The target is the flagellar assembly factor FliW from Proteinivoraceae; the sequence may be one domain of it.

Target sequence: MELKTARFGVLEVKEEKIITFPQGIPGFEHLTKYILLEEPDTNEAFYWLQSVEDGDISLLLTRPYLFTDYKVQLDRELLEDIGIKEEGQGEVFTVVNVPDDFHKATTNLMAPIILNSETMEGKQVILTETNWPIKYPLFSGEKRAEGGR
Starting binder, a 68-residue minibinder and the first template: QKELKGSGLTEEKAQKILKRILEETFKIFLSKEQIKKFKKKGINLSFFLNEQSIYKNAYYFEKKYLNQ

The predicted pose of the binder on its target:
Amino acid sequence: MELKTARFGVLEVKEEKIITFPQGIPGFEHLTKYILLEEPDTNEAFYWLQSVEDGDISLLLTRPYLFTDYKVQLDRELLEDIGIKEEGQGEVFTVVNVPDDFHKATTNLMAPIILNSETMEGKQVILTETNWPIKYPLFSGEKRAEGGR
Amino acid sequence: QKELKGSGLTEEKAQKILKRILEETFKIFLSKEQIKKFKKKGINLSFFLNEQSIYKNAYYFEKKYLNQ
Repeated sequence: MELKTARFGVLEVKEEKIITFPQGIPGFEHLTKYILLEEPDTNEAFYWLQSVEDGDISLLLTRPYLFTDYKVQLDRELLEDIGIKEEGQGEVFTVVNVPDDFHKATTNLMAPIILNSETMEGKQVILTETNWPIKYPLFSGEKRAEGGR
Repeated sequence: QKELKGSGLTEEKAQKILKRILEETFKIFLSKEQIKKFKKKGINLSFFLNEQSIYKNAYYFEKKYLNQ
């Protein structure tokens, strides 16, 4: 199908590439269908989760283990509805926020997005029983400023 | 120059990419068509909505499921 997007212009969307979020994404619960697009020339550091139901909505994602030793224990029951049954299934991403001062970009380590490429389903999980921050700095200069209090 | 862990991408290059993304998002945000669409959907969105949406929904989760 053809999709008009605000960021990428007109895209050709193949049905087999559509990732379904059965519960939607917090803040966008009415949007359940997305495609995953790589940001070019980033060595797979950044991706976009582009809605196929609203071409104006895209979320910037990163791989959190690029920035910290990100280890999450996810209850099997939290991921059952997207078909994840074993440790190591699925890919883990986190949403990036880029403020006006892009040096202060952060990623939300409290709410990873888990994608199951075998079932083509995804879920954003909110880790309320952890100490992972919502605003984790991407860049080392900001991490020292945060830790230096 | 620092590299992101195992990626081969320096922080400096990543910052340049995020700067470009921010500038593109700013141009998109100022689009009259997009401003109308966001307002029609009850969403006052900019490129920063990811943070606001995630934070807002974490807040709702706490109010709805942990404080009740």

Every structure and outcome here is computed, not measured: each effect comes from comparing how a structure prediction model scores the interface of a mutant and that of the template, the best design so far.

What happens when the template takes L18W/L22W/E51F, two substitutions in helix 1 and one in helix 3?

Result: The mutant ranks far lower, and the template stays as it is. In the template, L18 nestles among the target's F46, V98 and F139, L22 touches V98 and D100, and E51 hydrogen-bonds to N97. The model finds no dependable placement for the mutant, so its new contacts can't be read. Two bulky tryptophans may be too large for a surface that leucines already fit, but the three substitutions can't be separated.

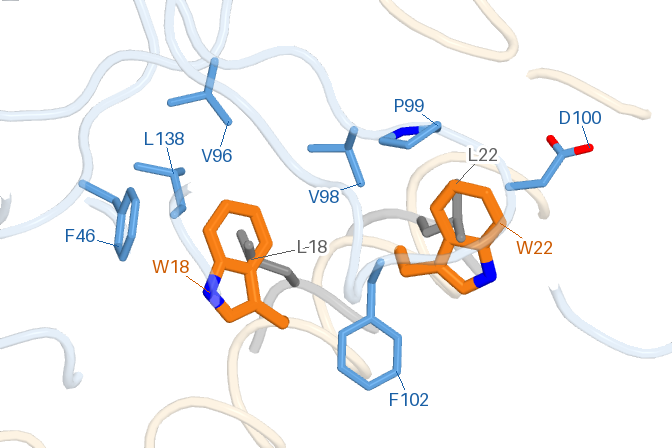
L18W and L22W near the target's F46, V96, V98, P99, D100, F102 and L138, with the old side chains in gray, the new ones in orange and the target's residues in blue. These views use one predicted model apiece and draw its polar contacts as dashes; only those that persist from model to model count as bonds in the text.

Does I28Y/F48N, with one substitution in helix 1 and one in helix 3, help the same template?

Result: No, predicted binding is much weaker, and the mutant is dropped. The template's I28 lies against the target's A6 and R7, while F48 has no steady contact with the target. The mutant's pose is too uncertain to show what replaces them. Tyrosine is larger and more polar than isoleucine, which may suit the spot beside A6 poorly.

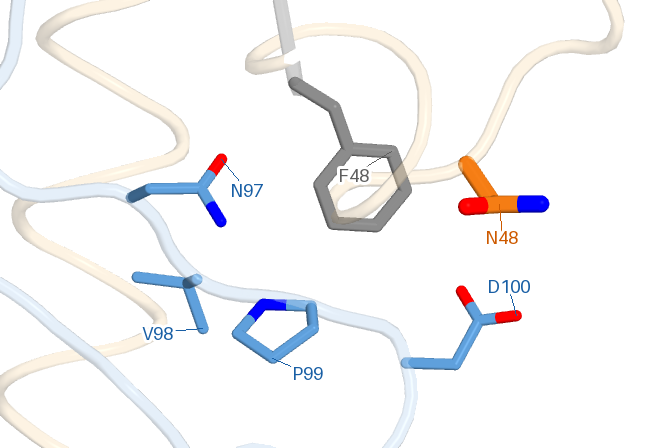
F48N laid onto the earlier design's pose, near the target's N97, V98, P99 and D100.

How does the template respond to K19Q/I21S, both in helix 1?

Result: It loses a great deal of predicted strength and is kept unchanged. K19 rests on the target's F102, and I21 sits among E39, W48 and L60. No reliable pose emerges for the mutant. Serine is small and polar, so it probably gives up much of the nonpolar contact that isoleucine makes with W48 and L60.

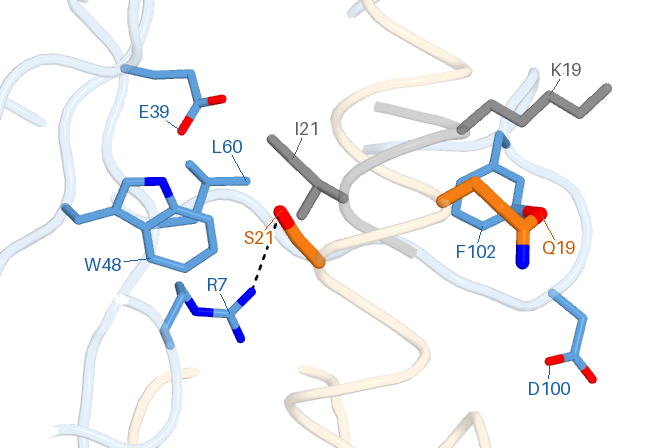
I21S and K19Q near the target's R7, E39, W48, L60, D100 and F102.

What if two lysines become arginines, K5R in the N-terminal loop and K13R in helix 1?

Result: The mutant ranks far below the template, which carries on. K5 pairs backbone to backbone with the target's L66, also lies against that residue, and forms a salt bridge with D69. K13 only grazes D41. Arginine keeps the positive charge at both positions, so charge alone doesn't account for the drop, and with no trustworthy pose the contacts don't explain it.

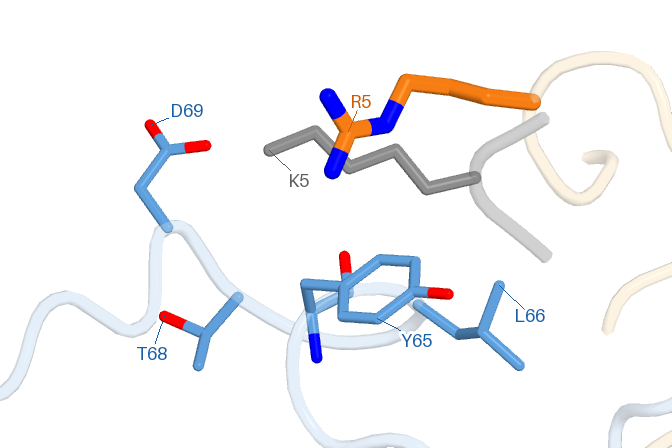
K5R laid onto the earlier design's pose, near the target's Y65, L66, T68 and D69.

And if lysines give way to greasy side chains instead, as in K5I/K19L?

Result: Predicted binding is again far weaker, and the template stands. K5 is the residue paired with the target's L66 and D69; K19 covers F102. The model can't place this mutant with confidence. Isoleucine has no charge, so it can't keep the salt bridge to D69, a likely part of the loss. What K19L contributes remains unknown.

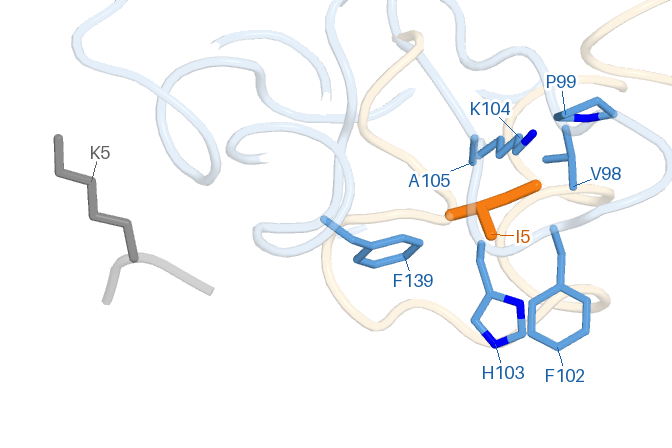
K5I laid onto the earlier design's pose, near the target's V98, P99, F102, H103, K104, A105 and F139.

Is K19D/I21V/F38T, with two substitutions in helix 1 and one in helix 2, any better for the template?

Result: This mutant ranks lower, though the drop isn't among the large ones, and it isn't carried forward. K19 touches the target's F102, I21 touches E39, W48 and L60, and F38 has no steady target contact. The new pose is unreliable. Valine stays nonpolar but is smaller than isoleucine, so it may cover less of W48 and L60.

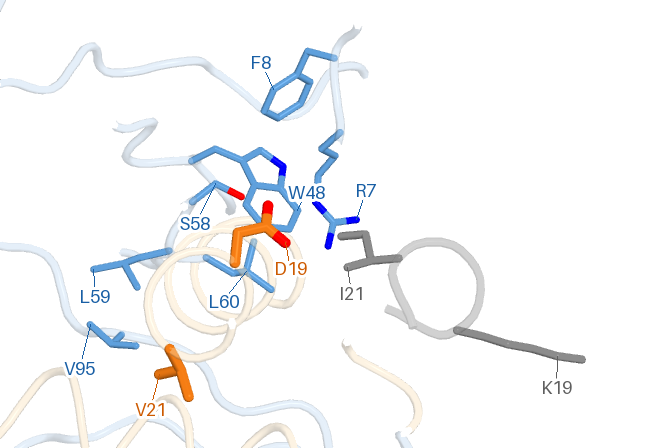
I21V and K19D laid onto the earlier design's pose, near the target's R7, F8, W48, S58, L59, L60 and V95.

What does E11W/I28E do, placing an aromatic ring and an acid at two helix 1 positions?

Result: It makes predicted binding weaker, so the template remains. E11 lies against the target's F139 and S140 and hydrogen-bonds to S140, both to its backbone and to its side chain. I28 sits by A6 and R7. No firm pose is available for the mutant. Tryptophan lacks glutamate's carboxylate, so the hydrogen bonding at S140 is probably hard to replace.

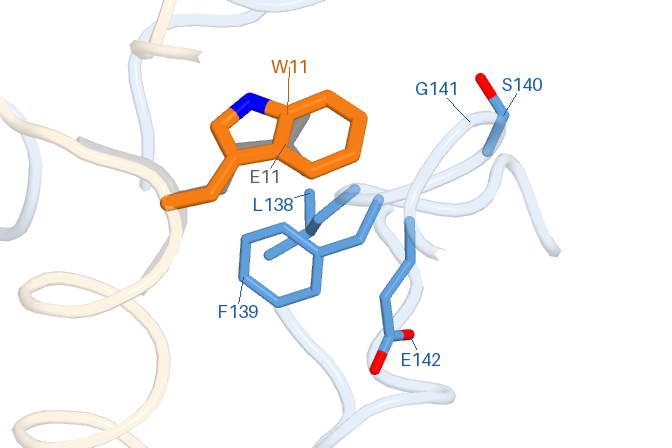
E11W near the target's L138, F139, S140, G141 and E142.

Can the template accept a charge at two nonpolar positions, L4E in the N-terminal loop and I21K in helix 1?

Result: Not according to the model, which ranks the mutant lower; the template is retained. L4 rests on the target's F67, and I21 on E39, W48 and L60. The mutant's contacts are unresolved. Both substitutions put a charged group where the template offers a greasy one to aromatic or aliphatic neighbors, a plausible cost at either site.

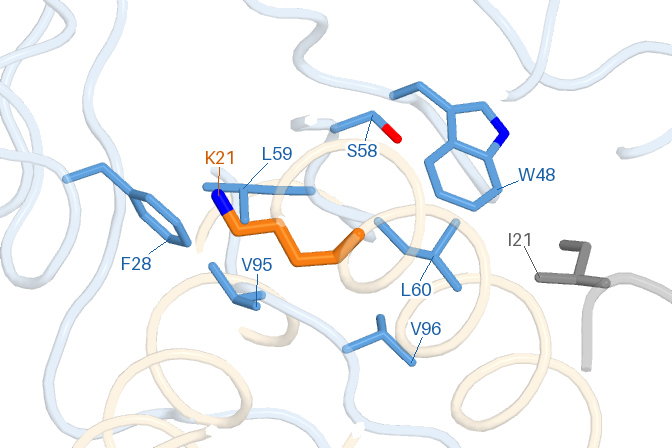
I21K laid onto the earlier design's pose, near the target's F28, W48, S58, L59, L60, V95 and V96.

How about L18P/L22Y/L66E, with two substitutions in helix 1 and one in helix 4?

Result: The mutant falls far below the template and is set aside. L18 contacts the target's F46, V98 and F139, L22 contacts V98 and D100, and L66 has no steady partner on the target. The model gives no placement worth trusting. Proline tends to break helices, so L18P may disturb helix 1 itself, though the other two substitutions could also contribute.

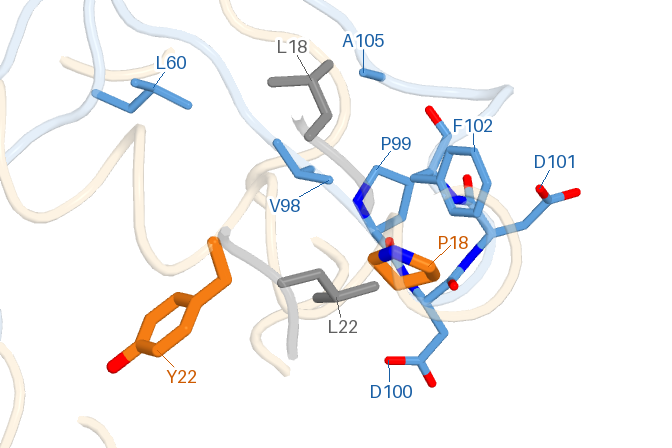
L18P and L22Y laid onto the earlier design's pose, near the target's L60, V98, P99, D100, D101, F102 and A105.

Does the template gain from K2N/K13Y, which removes a lysine from the N-terminal loop and another from helix 1?

Result: It does not; predicted binding is far weaker and the template is unchanged. K2 lies on the target's S140, and K13 comes only lightly into contact with D41. The mutant has no well-defined pose. Losing a positive charge near D41 could matter, but K13R keeps that charge and also belongs to a mutant that ranks far lower, so the cause stays open.

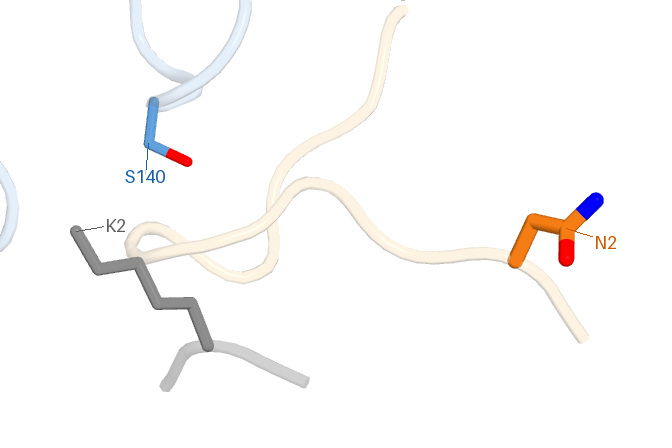
K2N laid onto the earlier design's pose, near the target's S140.

What follows from trading two leucines for aromatic residues, L4W in the loop and L18Y in helix 1?

Result: A lower rank follows, and the template holds its place. L4 meets the target's F67, while L18 fits among F46, V98 and F139. The new arrangement can't be read with any confidence. Tyrosine brings extra bulk and a polar hydroxyl into L18's nonpolar surroundings, which may explain part of the loss; L4W can't be judged separately.

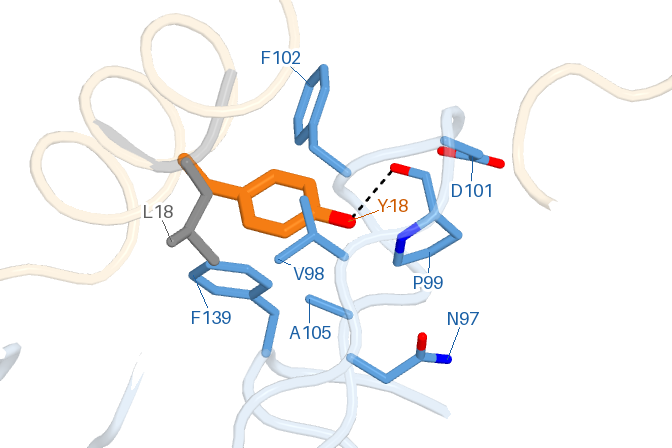
L18Y near the target's N97, V98, P99, D101, F102, A105 and F139.

Where does L22F/S53G take the template, with one substitution in helix 1 and one in a loop?

Result: The mutant ranks higher and becomes the new template. F22 keeps leucine's contacts with the target's V98 and D100 and adds P99. G53, like S53, lies only at the edge of F28, and now also near I57. Elsewhere, K13 gains a hydrogen bond to the backbone of D41, K56 reaches F28 and A58 reaches N97. Phenylalanine's broader nonpolar ring probably suits V98 and P99, but S53G arrives with it and may share the credit.

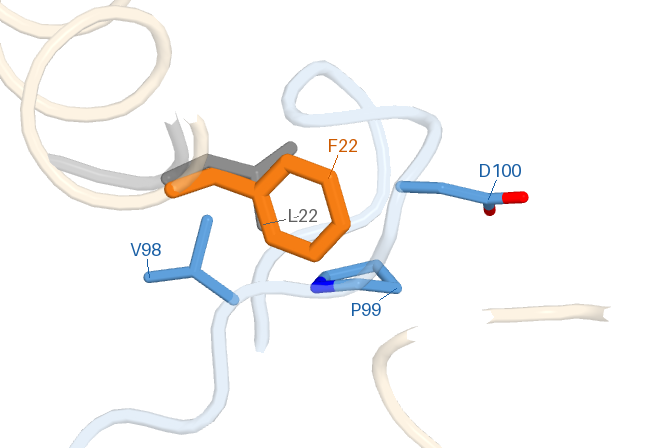
L22F near the target's V98, P99 and D100.

Starting from this new template, what do two changes at charged residues do, K13E in helix 1 and E62D in helix 4?

Result: Predicted binding becomes far weaker, and the template is kept. K13 now hydrogen-bonds to the backbone of the target's D41, and E62 forms a salt bridge with K135. The mutant's pose is not dependable. K13E sets an acid near the acidic D41, where repulsion is likely. E62D keeps its charge on a shorter side chain, and its own effect can't be isolated.

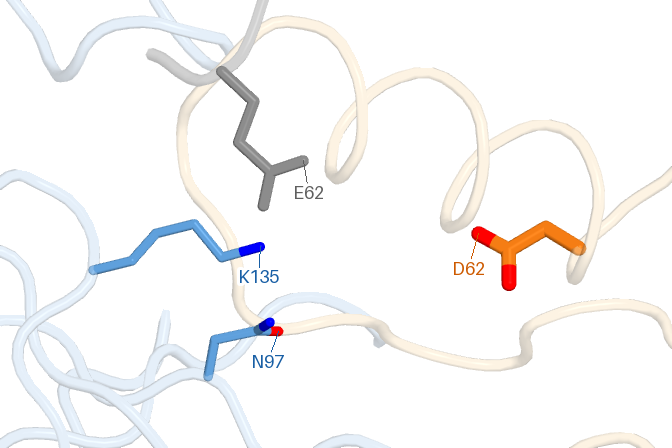
E62D laid onto the earlier design's pose, near the target's N97 and K135.

Is there anything to gain from S31T/N44K/F48V, with two substitutions in loops and one in helix 3?

Result: Yes, the mutant ranks higher and takes over as the template. At position 44, asparagine only skims the target's D100, whereas lysine settles against it. Positions 31 and 48 have no steady target contact before or after. Lysine's positive charge near acidic D100 is a reasonable explanation, but the other two substitutions may act through the binder itself, and the three are never tested apart.

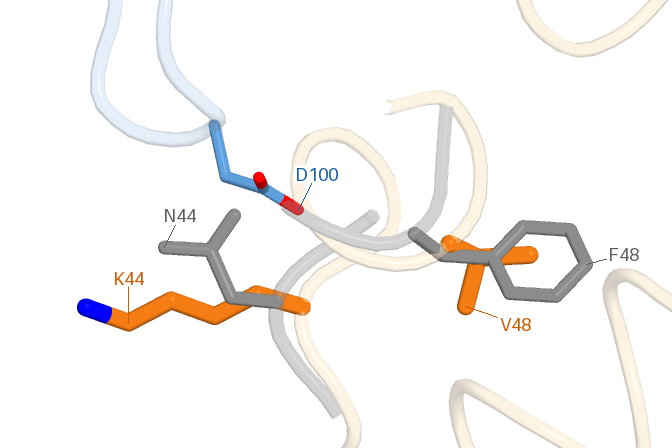
N44K and F48V near the target's D100.

With K44 now in the template, what does K44V/Y60F do to it?

Result: It ranks far lower, so K44 and Y60 stay. V44 still touches the target's D100, but without a charge. F60 loses the contacts Y60 makes with P26 and G27, and the whole pose shifts. N57 loses its hydrogen bonds to the backbone of P26 and to Q124, and F61 leaves P26; I54 gains P26. The lost hydrogen bonds probably weigh more than that one gain, though which substitution causes the shift is unclear.

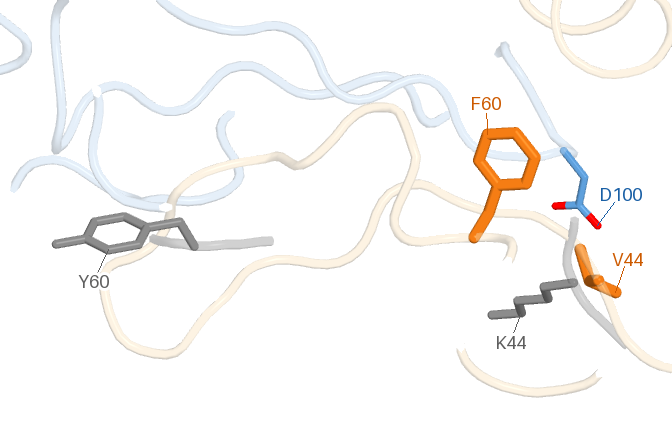
Y60F and K44V near the target's D100, with the old binder laid onto the new pose.

Would the template do better with I21V/Y65I, with one substitution in helix 1 and one in helix 4?

Result: Predicted binding is weaker, and the mutant goes no further. V21 still meets the target's W48 but loses L60, although its backbone gains a hydrogen bond to R7. I65 keeps Y65's contacts with M110 and I134, while the binder's L66 loses K135. Valine's smaller nonpolar side chain again offers a likely partial reason.

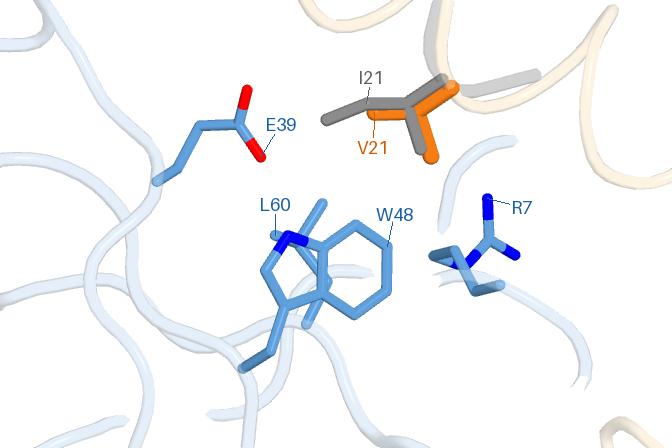
I21V near the target's R7, E39, W48 and L60.

What is the effect of F26V/N50Q, in helices 1 and 3, where neither residue has a steady contact with the target?

Result: The mutant ranks far higher and becomes the template. V26 and Q50 don't touch the target steadily either, so the contacts don't explain the gain. An effect on the binder's own packing or shape is possible, but nothing here shows it, and the two substitutions can't be told apart.

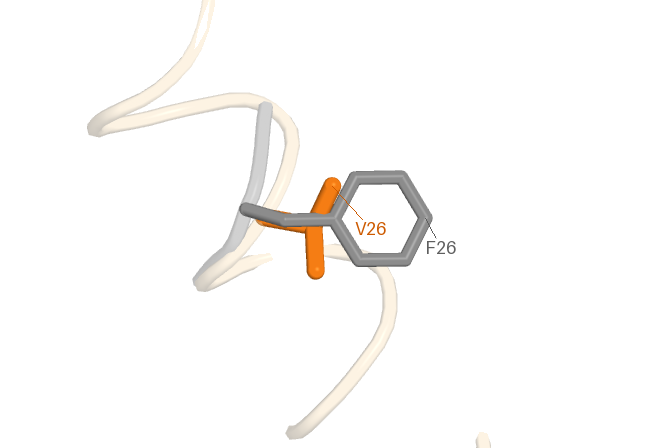
F26V, with no target residue close enough to be drawn.

Finally, how does this template fare with F22L/N57Q, which returns position 22 to leucine and lengthens a side chain in helix 4?

Result: It fares worse: the mutant ranks lower and the template is kept. L22 retains the target's D100 but loses V98 and P99. Q57 keeps F28 and the hydrogen bond to Q124, but gives up L59 and the hydrogen bond to the backbone of P26. Contacts from K44 to D100 and from K56 to G27 also vanish. I54 gains W48, A58 gains N97, and Y55 gains a hydrogen bond to the backbone of V98, yet these don't make up the difference. Less nonpolar surface at position 22 is one likely cause.

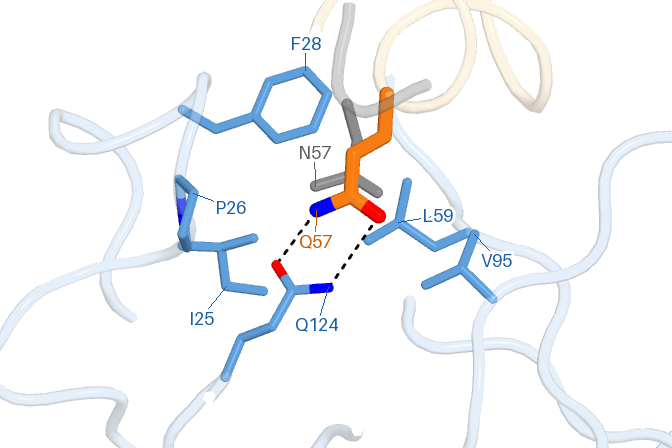
N57Q near the target's I25, P26, F28, L59, V95 and Q124.

The best design overall is therefore the template that carries L22F/S53G, S31T/N44K/F48V and F26V/N50Q. It ranks far higher than the starting binder, with a confidently predicted interface.

Final binder: QKELKGSGLTEEKAQKILKRIFEETVKIFLTKEQIKKFKKKGIKLSFVLQEQGIYKNAYYFEKKYLNQ

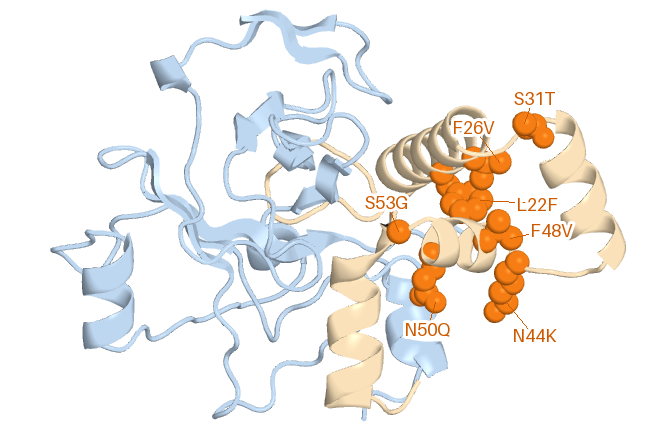
The whole final complex, with the target in pale blue, the binder in pale orange and the side chains that differ from the start as orange spheres.

What does this target want from a binder? The predictions favor a nonpolar face on helix 1. L18 sits among the target's F46, V98 and F139, and I21 against W48 and L60; every replacement tried at either position belongs to a mutant that ranks lower, including the mild I21V. Position 22 appears to prefer phenylalanine, which reaches V98, P99 and D100: the mutant that gains it ranks higher, and the one that loses it ranks lower. L4 on F67 and I28 by A6 and R7 also look best left nonpolar and unenlarged.

Around that face, the predictions favor well-matched polar groups: K5 for D69, E11 for S140, K13 near D41, K44 near D100 and E62 for K135. In helix 4, N57 links to P26 and Q124, with Y60 beside P26. What to avoid is a charge at position 21, proline within helix 1, an acid near D41, and oversized rings at 18. Even a conservative change such as lysine to arginine at 5 and 13 may cost a great deal.

All of this keeps some doubt, because every mutant combines substitutions and none isolates a single one. The large gain with F26V/N50Q is also a reminder that residues away from the target can matter for reasons the contacts don't reveal.